The target is a DUF433 domain-containing protein from Chloroflexota, possibly just one domain of it. The site is a mostly helical surface edged by loops, and the binder is an antibody Fv.

Target sequence: MELILEKHIERTPEVRSGKPRIAGRRITVSDIIIWHFRMGLSLEEIAVKYDLSLSAVYAAVSYYFDHKDEIDAEIDAGQLFYEEQKQRSPSLLKEARIFVNGY

Starting Fv: VH: QVQLVESGGGLVQPGGSLRLSCAASGLTISSYFMNWVRQAPGKGLEWVSVIWPDGKTDYADSVKGRFTISRHNSKNTLYLEMNSLRPEDTAVYYCARADKLLMLGLDVWGQGTTVTVSS VL: DIQLTQSPSSLSASVGDRVTITCQASQDVGFGLNWYQQKPGKAPKLLIYDIDNLQTGVPSRFSASGSGTDFTFTISSLQPEDIATYYCQHTFQGYIIFWTFGGGTKVEIK

Predicted starting complex, target first:
């Protein structure tokens, strides 16, 4: 029996660090999850905004629930990387802040 | 017509406190990500804080623990409570609306209120 | 944390000139990169949201493009009323949300 939904989601190491994404687009599954569940955009609003089929948008949501631990870890890692960068490299960030806005 | 009007700025000594207000008209502030952004004299824009539609708050590291963002929904007013003020907090403070349909671009700004922290 | 480096910090050009401002992000920016105009003594104004979308009422001489880490803002034919400081800005969209501004580019008429 052949799987028939995988054509909407792909990953390529060079695009968005290999994150699962809408086929042919730079929009990742995690982008759609944040936009919908955190920012409150409807799936239809996302589809219209980025000229996506509803099938592609729903496939991203379906992929999320089938791969929830992976995608949640991607979102957490992005936030954790930000927090670690602020702690480990404060001199570079402070110098950029001081140079740009003095705080 | 959508409008944000800040007030409550002034001159304060280091270590002092001040509360800024932002009165909104033509929009319901609890429907948006409402922000404070500041600009020191002759300097660039610096984000300060946000309150989410659901009431969650986030802060820039430079103000965390000293500033508190809040709102009063029935008054349609946003607040910034500033404590332990420092000279580097001297700036024009803007309140600004972010819209999810604009990918959280800041599409409505007040004209700002000036805070001066000086001995 | 995404840092935004704008170039140049200032420029002077003649009316009618094509003006280009760049914004370089410290890491790949998928979405939520915006451009603002701030005229002297005024609040900032959103011109372009989410990389290349022109805000309603903004003249068509303004445009932007880019992907990844490199973004460009263009005024196709500089007008006297375009004297302002221009900022790029990114909104980080995760479990926390925060706004980061570039250093600004001051545009003057020669």
């Amino acid at each position: 029996m052949e799987l028939i939904l995988e054509k909407h989601i792909e990953r390529t190491p060079e695009v968005r660090s290999g994150k699962p994404r809408i086929a042919g687009r730079r929009i990742t599954v995690s982008d759609i999850i944040i936009w919908h569940f955190r920012m409150g955009l409807s799936l239809e609003e996302i589809a219209v905004k980025y000229d996506l089929s509803l099938s592609a948008v729903y496939a991203a949501v379906s992929y999320y629930f089938d791969h929830k631990d992976e995608i949640d870890a991607e979102i957490d890692a992005g936030q954790l990387f930000y927090e670690e960068q602020k702690q480990r490299s404060p001199s570079l960030l402070k110098e950029a802040r001081i140079f740009v806005n003095g705080y | 017509q959508v409008q944000l009007v800040e007030s409550g700025g002034g001159l304060v000594q280091p270590g002092g406190s001040l509360r800024l207000s932002c009165a909104a008209s033509g929009l319901t502030i609890s429907s948006y990500f409402m922000n404070w952004v500041r600009q020191a004299p002759g300097k660039g824009l610096e984000w300060v804080s946000v309150i989410w539609p659901d009431g969650k708050t986030d802060y820039a590291d430079s103000v965390k623990g000293r500033f508190t963002i809040s709102r009063h929904n029935s008054k349609n007013t946003l607040y910034l409570e500033m404590n332990s003020l420092r000279p580097e907090d001297t700036a024009v403070y803007y309140c600004a609306r972010a819209d999810k349909l604009l990918m959280l671009g800041l599409d409505v700004w007040g004209q700002g209120t000036t805070v001066t922290v000086s001995s | 944390d995404i840092q935004l480096t704008q170039s140049p910090s200032s420029l002077s050009a003649s009316v009618g000139d094509r003006v280009t401002i760049t914004c370089q992000a410290s890491q790949d920016v998928g979405f939520g990169l915006n451009w603002y105009q701030q005229k002297p003594g005024k609040a900032p104004k959103l011109l372009i949201y989410d990389i290349d979308n022109l805000q309603t009422g903004v003249p068509s001489r303004f445009s932007a493009s880019g992907s990844g880490t490199d973004f460009t803002f263009t005024i196709s034919s500089l007008q006297p009323e375009d004297i302002a400081t221009y900022y790029c800005q990114h909104t980080f969209q995760g479990y926390i949300i925060f706004w980061t501004f570039g250093g600004g580019t001051k545009v003057e008429i020669k």

Binder residues are marked heavy or light and numbered sequentially along each chain, not by an antibody scheme. Unmarked residues are the target's. All structures and outcomes here are computed, with no assay behind them.

Initially, heavy CDR-H3 lies over Trp35, Met39 and Leu41, light CDR-L1 sits near Arg26 and Tyr50, and light CDR-L3 runs along Gln79 and Tyr82. Each mutant is compared with the template, meaning the best design so far.

Light I96T, in CDR-L3, is likely to be very beneficial for binding. Light Ile96 packs against Gln79 and hydrogen-bonds to it through the backbone. Threonine keeps that bond and adds one from its side chain, so a hydroxyl seems the better partner for this polar residue. Light Tyr95 also gains a hydrogen bond to Asp76. This mutant becomes the template.

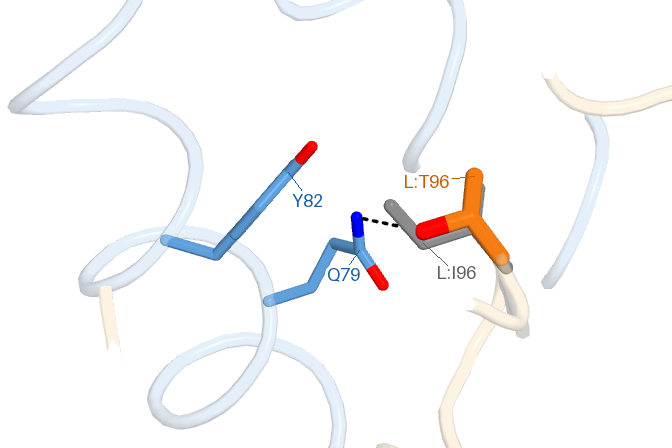
Light I96T near Gln79 and Tyr82, with the old side chain gray, the new one orange and target residues blue. Dashes in these pictures mark polar contacts in a single prediction; the description keeps to bonds found in a majority of the models.

If heavy L104I (CDR-H3), light Y49A (framework) and light D50E (CDR-L2) are tested together, they should come out behind the template. Heavy residue 104 packs on Met39 either way, and light Ala49 gives up a faint touch on Lys49. Light Glu50 keeps the hydrogen bond to Tyr50 and adds a salt bridge to Lys49. However, heavy Leu101 comes off Glu45, heavy Met103 off Lys49, and light Phe31 off Asp31. That lost packing may outweigh the salt bridge, though no single swap can be blamed.

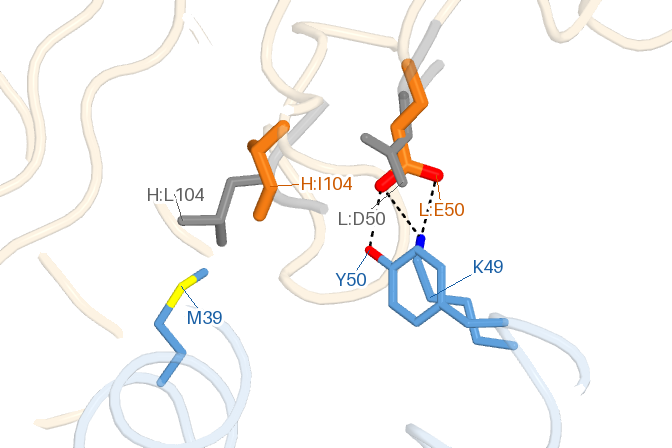
Light D50E and heavy L104I with Met39, Lys49 and Tyr50.

Predicted affinity after light G30D, in CDR-L1, stands far below that of the template. Light Gly30 only grazes Arg16, and an acid would seem to suit that neighbor. But the mutant cannot be placed on the target with confidence, so there are no reliable contacts to explain the drop.

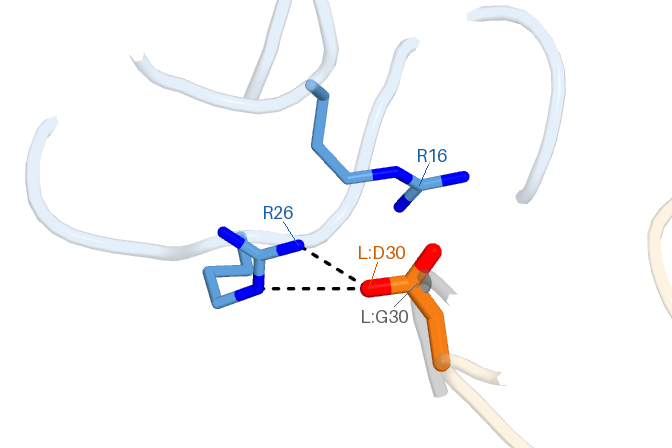
Light G30D with Arg16 and Arg26.

Light G30D combined with light F92Y and light I97L, both in CDR-L3, is likely beneficial for binding. The Fv shifts, and light Asp30 now forms salt bridges with Arg16 and Arg26, while light Asp28 loses its own to Arg26. Light Phe92 lay against Gln79, whereas the tyrosine packs on Asp31, Ile34 and Trp35 and hydrogen-bonds to Asp31. Light Leu97 turns a marginal touch on Met39 into real packing.

Since G30D fares so poorly alone, its value apparently depends on one or both companions. All three swaps go into the template.

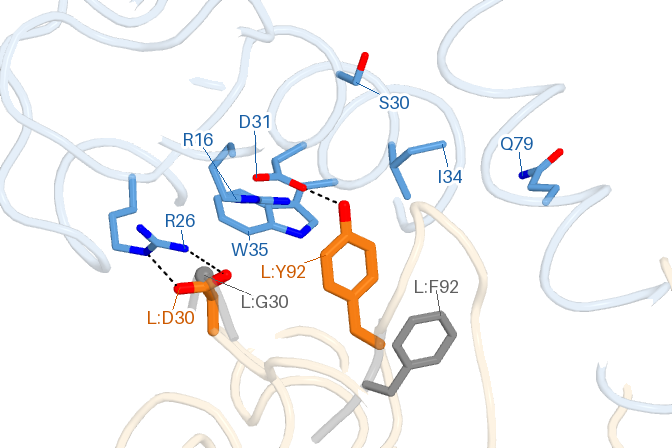
Light F92Y and G30D with Arg16, Arg26, Asp31, Ile34, Trp35 and Gln79.

If light G94N, in CDR-L3, is tested, it should come out far ahead of the template. The glycine has no stable contact. With another shift in pose, asparagine packs against Gly78 and Phe81 and forms a backbone-to-backbone hydrogen bond with Gln79, while light Tyr95 gains packing on Glu74. Asparagine tolerates unusual backbone angles, so it may preserve a glycine-like turn while filling empty space. This is the new template.

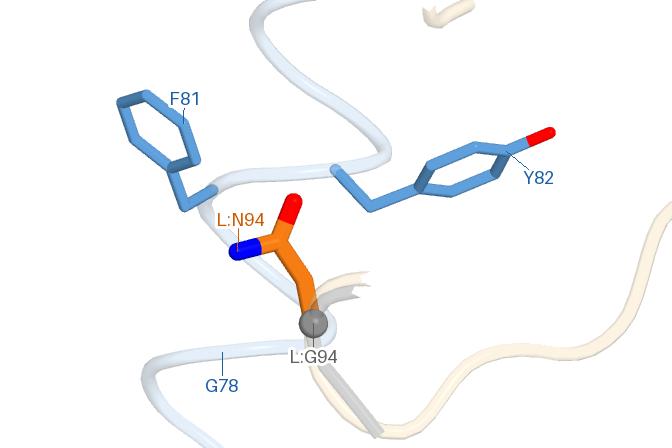
Light G94N with Gly78, Phe81 and Tyr82.

Computed affinity after light Y49R, in the framework, stands far below the template's. The tyrosine just brushes Lys49, and arginine puts a positive charge beside that lysine. Repulsion is the plausible cause: the Fv moves, and light Asn94 loses its backbone bond to Gln79.

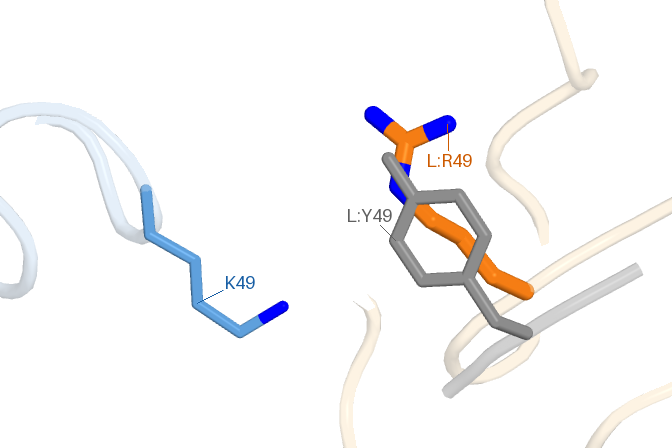
Light Y49R with Lys49.

Light N94V, in CDR-L3, is likely to be very detrimental to binding. The packing on Gly78 and Phe81 and the backbone bond to Gln79 give way to glancing contacts with Ile34, Arg38, Ile75 and Gln79 in a shifted pose. Valine branches at its beta carbon, which may restrict the backbone too much for this loop.

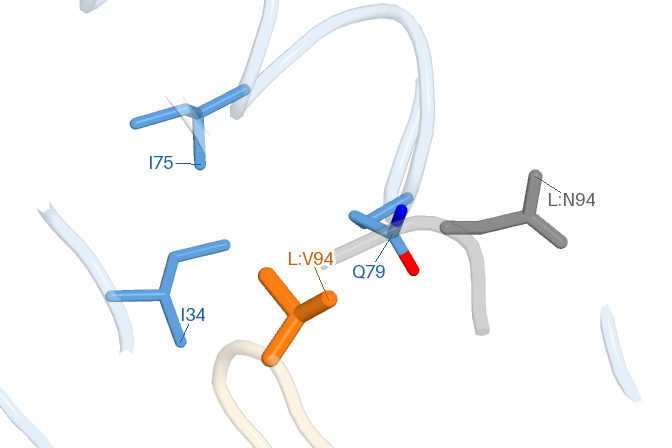
Light N94V with Ile34, Ile75 and Gln79, the old binder laid onto the new pose.

If light D30N (CDR-L1) is tested with light Y92Q and light Y95T (CDR-L3), the mutant should finish far behind the template. Neutral light Asn30 still touches Arg16 and hydrogen-bonds to Arg26, but the salt bridges are gone. Light Gln92 abandons Asp31, Ile34 and Trp35 for Tyr82.

Light Tyr95 had been nestled among Lys19, Ser30, Asp31, Ile34, Glu74 and Ile75, hydrogen-bonding to Thr28 and Glu74, whereas threonine merely packs on Gln79. The pose changes and light Asn94 loses its backbone bond too. Any of the three swaps could contribute.

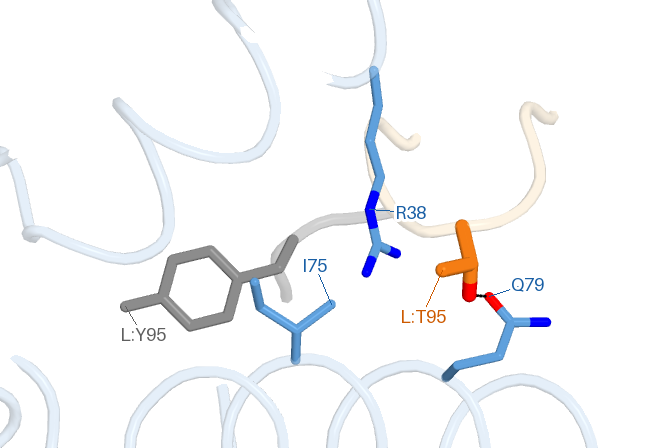
Light Y95T with Arg38, Ile75 and Gln79, the old binder laid onto the new pose.

Modelled affinity after light F31L, in CDR-L1, falls far below the template's. Phenylalanine spans Ile27, Trp35 and Tyr50, while leucine reaches only Trp35. The Fv shifts, breaking the bonds from light Asp50 to Tyr50 and from light Asn94 to Gln79. The broad, flat ring probably helps seat the whole light chain.

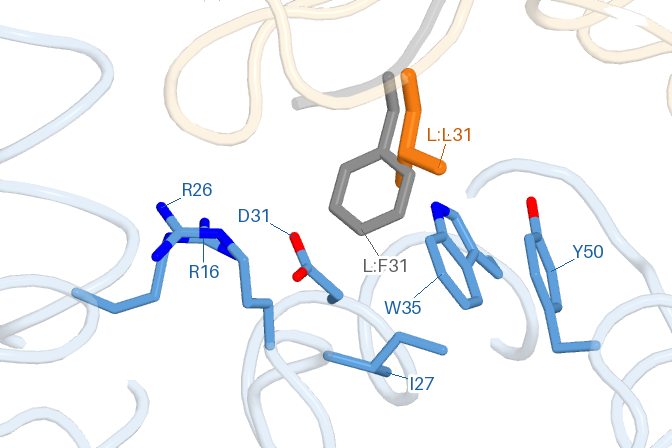
Light F31L with Ile27, Trp35, Tyr50 and nearby target residues.

Light N94I, in CDR-L3, is likely to hurt binding badly. Isoleucine packs on Gly78 and Gln79 but lacks asparagine's Phe81 contact and backbone bond. In the altered pose, light Tyr92 leaves Asp31 and Ile34, and new contacts from light Gln93 to Trp35 and Met39 evidently don't compensate. Together with valine, this suggests that beta-branched hydrophobes fit poorly here.

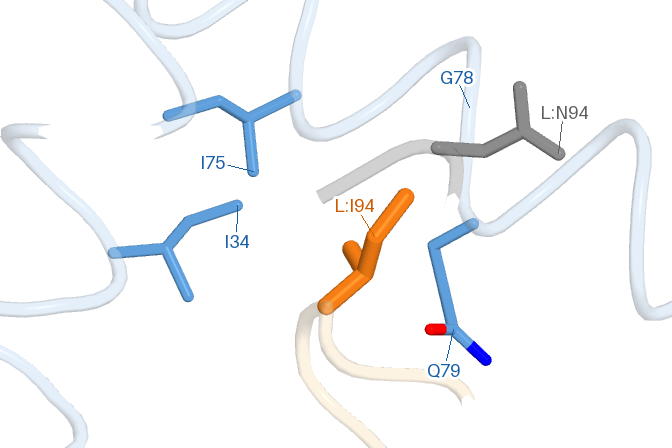
Light N94I with Ile34, Ile75, Gly78 and Gln79, the old binder laid onto the new pose.

If heavy F33L (CDR-H1), light Q27L (CDR-L1) and light L97S (CDR-L3) are tested together, they should trail the template by a wide margin. In the template, heavy Phe33 and light Leu97 both pack on Met39, and light Gln27 skims Phe81 and Gln85. The mutant has no trustworthy pose. Thinning the hydrophobic cover on Met39 is a reasonable suspect, but the swaps cannot be separated.

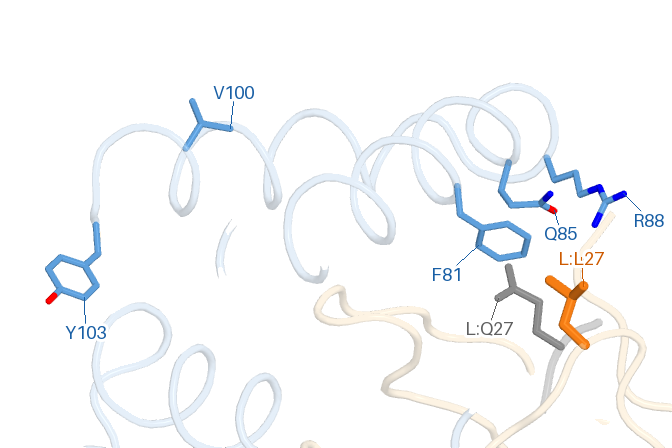
Light Q27L with Phe81, Gln85, Arg88, Val100 and Tyr103.

Predicted affinity after heavy L101V, in CDR-H3, stands about level with the template's. The shorter valine loses packing on Leu41 and Glu45 but keeps the backbone hydrogen bond to Lys49, and heavy Asp54 gains a salt bridge to Arg38. Either that packing matters little or the gain offsets it. The template keeps leucine.

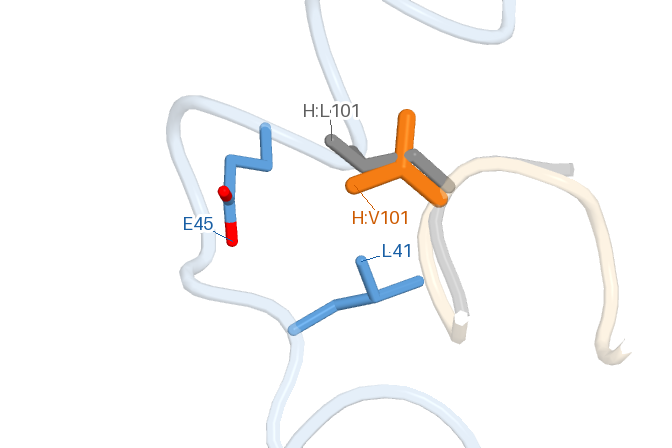
Heavy L101V with Leu41 and Glu45.

Heavy K100R, in CDR-H3, is likely neutral for binding. Both side chains lie across Met39, Gly40 and Leu41. The hydrogen bond moves from the backbone of Gly40 to that of Met39, and heavy Asp54 again pairs with Arg38. Either long, basic residue seems adequate, and lysine stays.

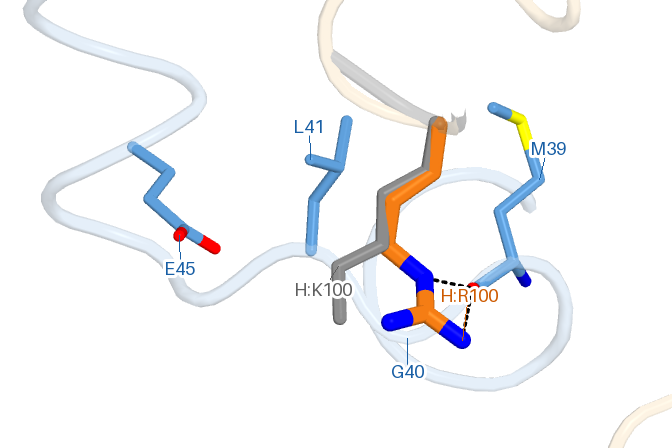
Heavy K100R with Met39, Gly40, Leu41 and Glu45.

If light Y95V, in CDR-L3, is tested, it should come out far behind the template. Valine packs on Ser30, Ile34, Ile75 and Gly78 and keeps its backbone bond to Gln79, but cannot make tyrosine's hydrogen bonds to Thr28 and Glu74. The pose shifts, loosening light Tyr92 and light Asn94. With this swap made alone, the case for needing tyrosine's reach and polar tip is stronger.

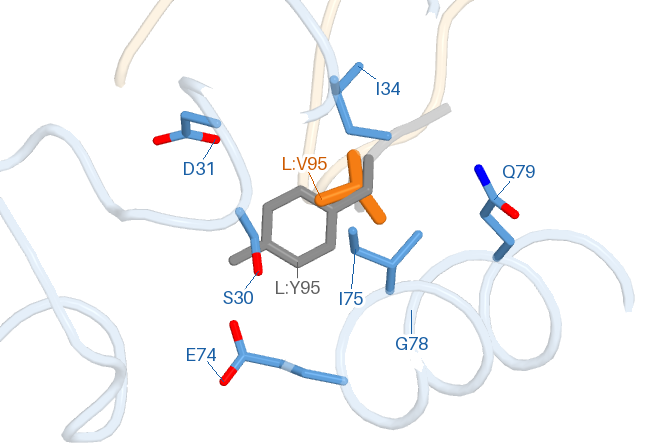
Light Y95V with Ser30, Asp31, Ile34, Glu74, Ile75, Gly78 and Gln79.

Computed affinity after light D28G, in CDR-L1, is roughly level with the template's. Neither residue has a lasting target contact. Light Asp28 lost its Arg26 salt bridge when light Asp30 arrived, so it presumably has little left to contribute. The swap is not kept.

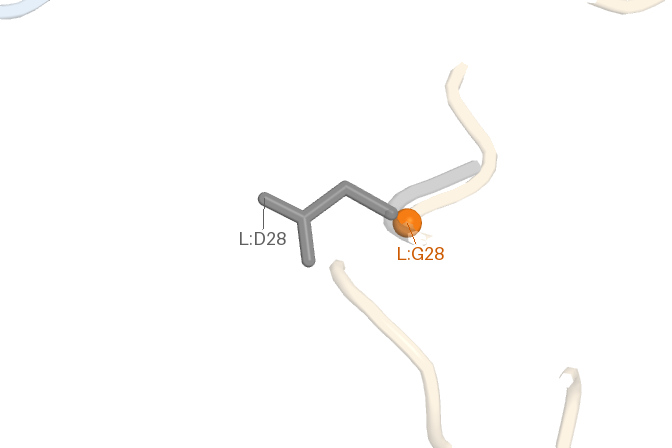
Light D28G, with no target residue close enough to draw.

The best design overall carries light G30D, F92Y, G94N, I96T and I97L, with the heavy chain unchanged. It is predicted to bind far better than the start, through a confidently modelled interface.

Final Fv: VH: QVQLVESGGGLVQPGGSLRLSCAASGLTISSYFMNWVRQAPGKGLEWVSVIWPDGKTDYADSVKGRFTISRHNSKNTLYLEMNSLRPEDTAVYYCARADKLLMLGLDVWGQGTTVTVSS VL: DIQLTQSPSSLSASVGDRVTITCQASQDVDFGLNWYQQKPGKAPKLLIYDIDNLQTGVPSRFSASGSGTDFTFTISSLQPEDIATYYCQHTYQNYTLFWTFGGGTKVEIK

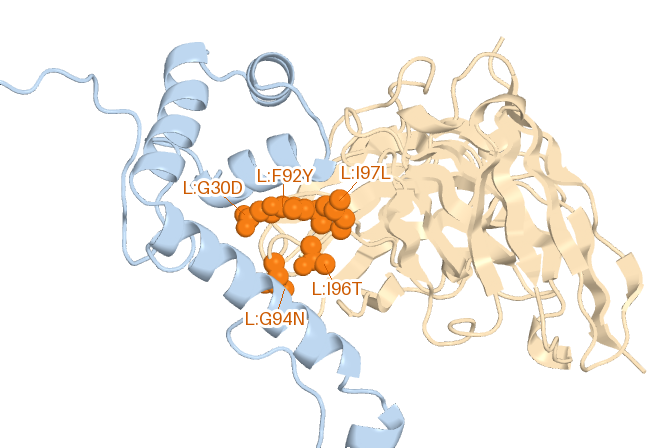
The final complex, with the target pale blue, the binder pale orange and changed side chains as orange spheres.

The predictions favor aromatics at the core of the interface: light Phe31 against Ile27, Trp35 and Tyr50, light Tyr92 against Asp31, Ile34 and Trp35, and light Tyr95 reaching Thr28 and Glu74. They also favor asparagine at light 94 against the Gly78 helix, and threonine over isoleucine at light 96. An acid at light 30 suits Arg16 and Arg26, though it helps only alongside light Tyr92 and Leu97 in these mutants. Met39 appears to want hydrophobic cover from both chains.

Heavy 100, heavy 101 and light 28 tolerate the swaps tried. Avoid a positive charge beside Lys49, beta-branched hydrophobes at light 94, and smaller side chains at light 31 or 95.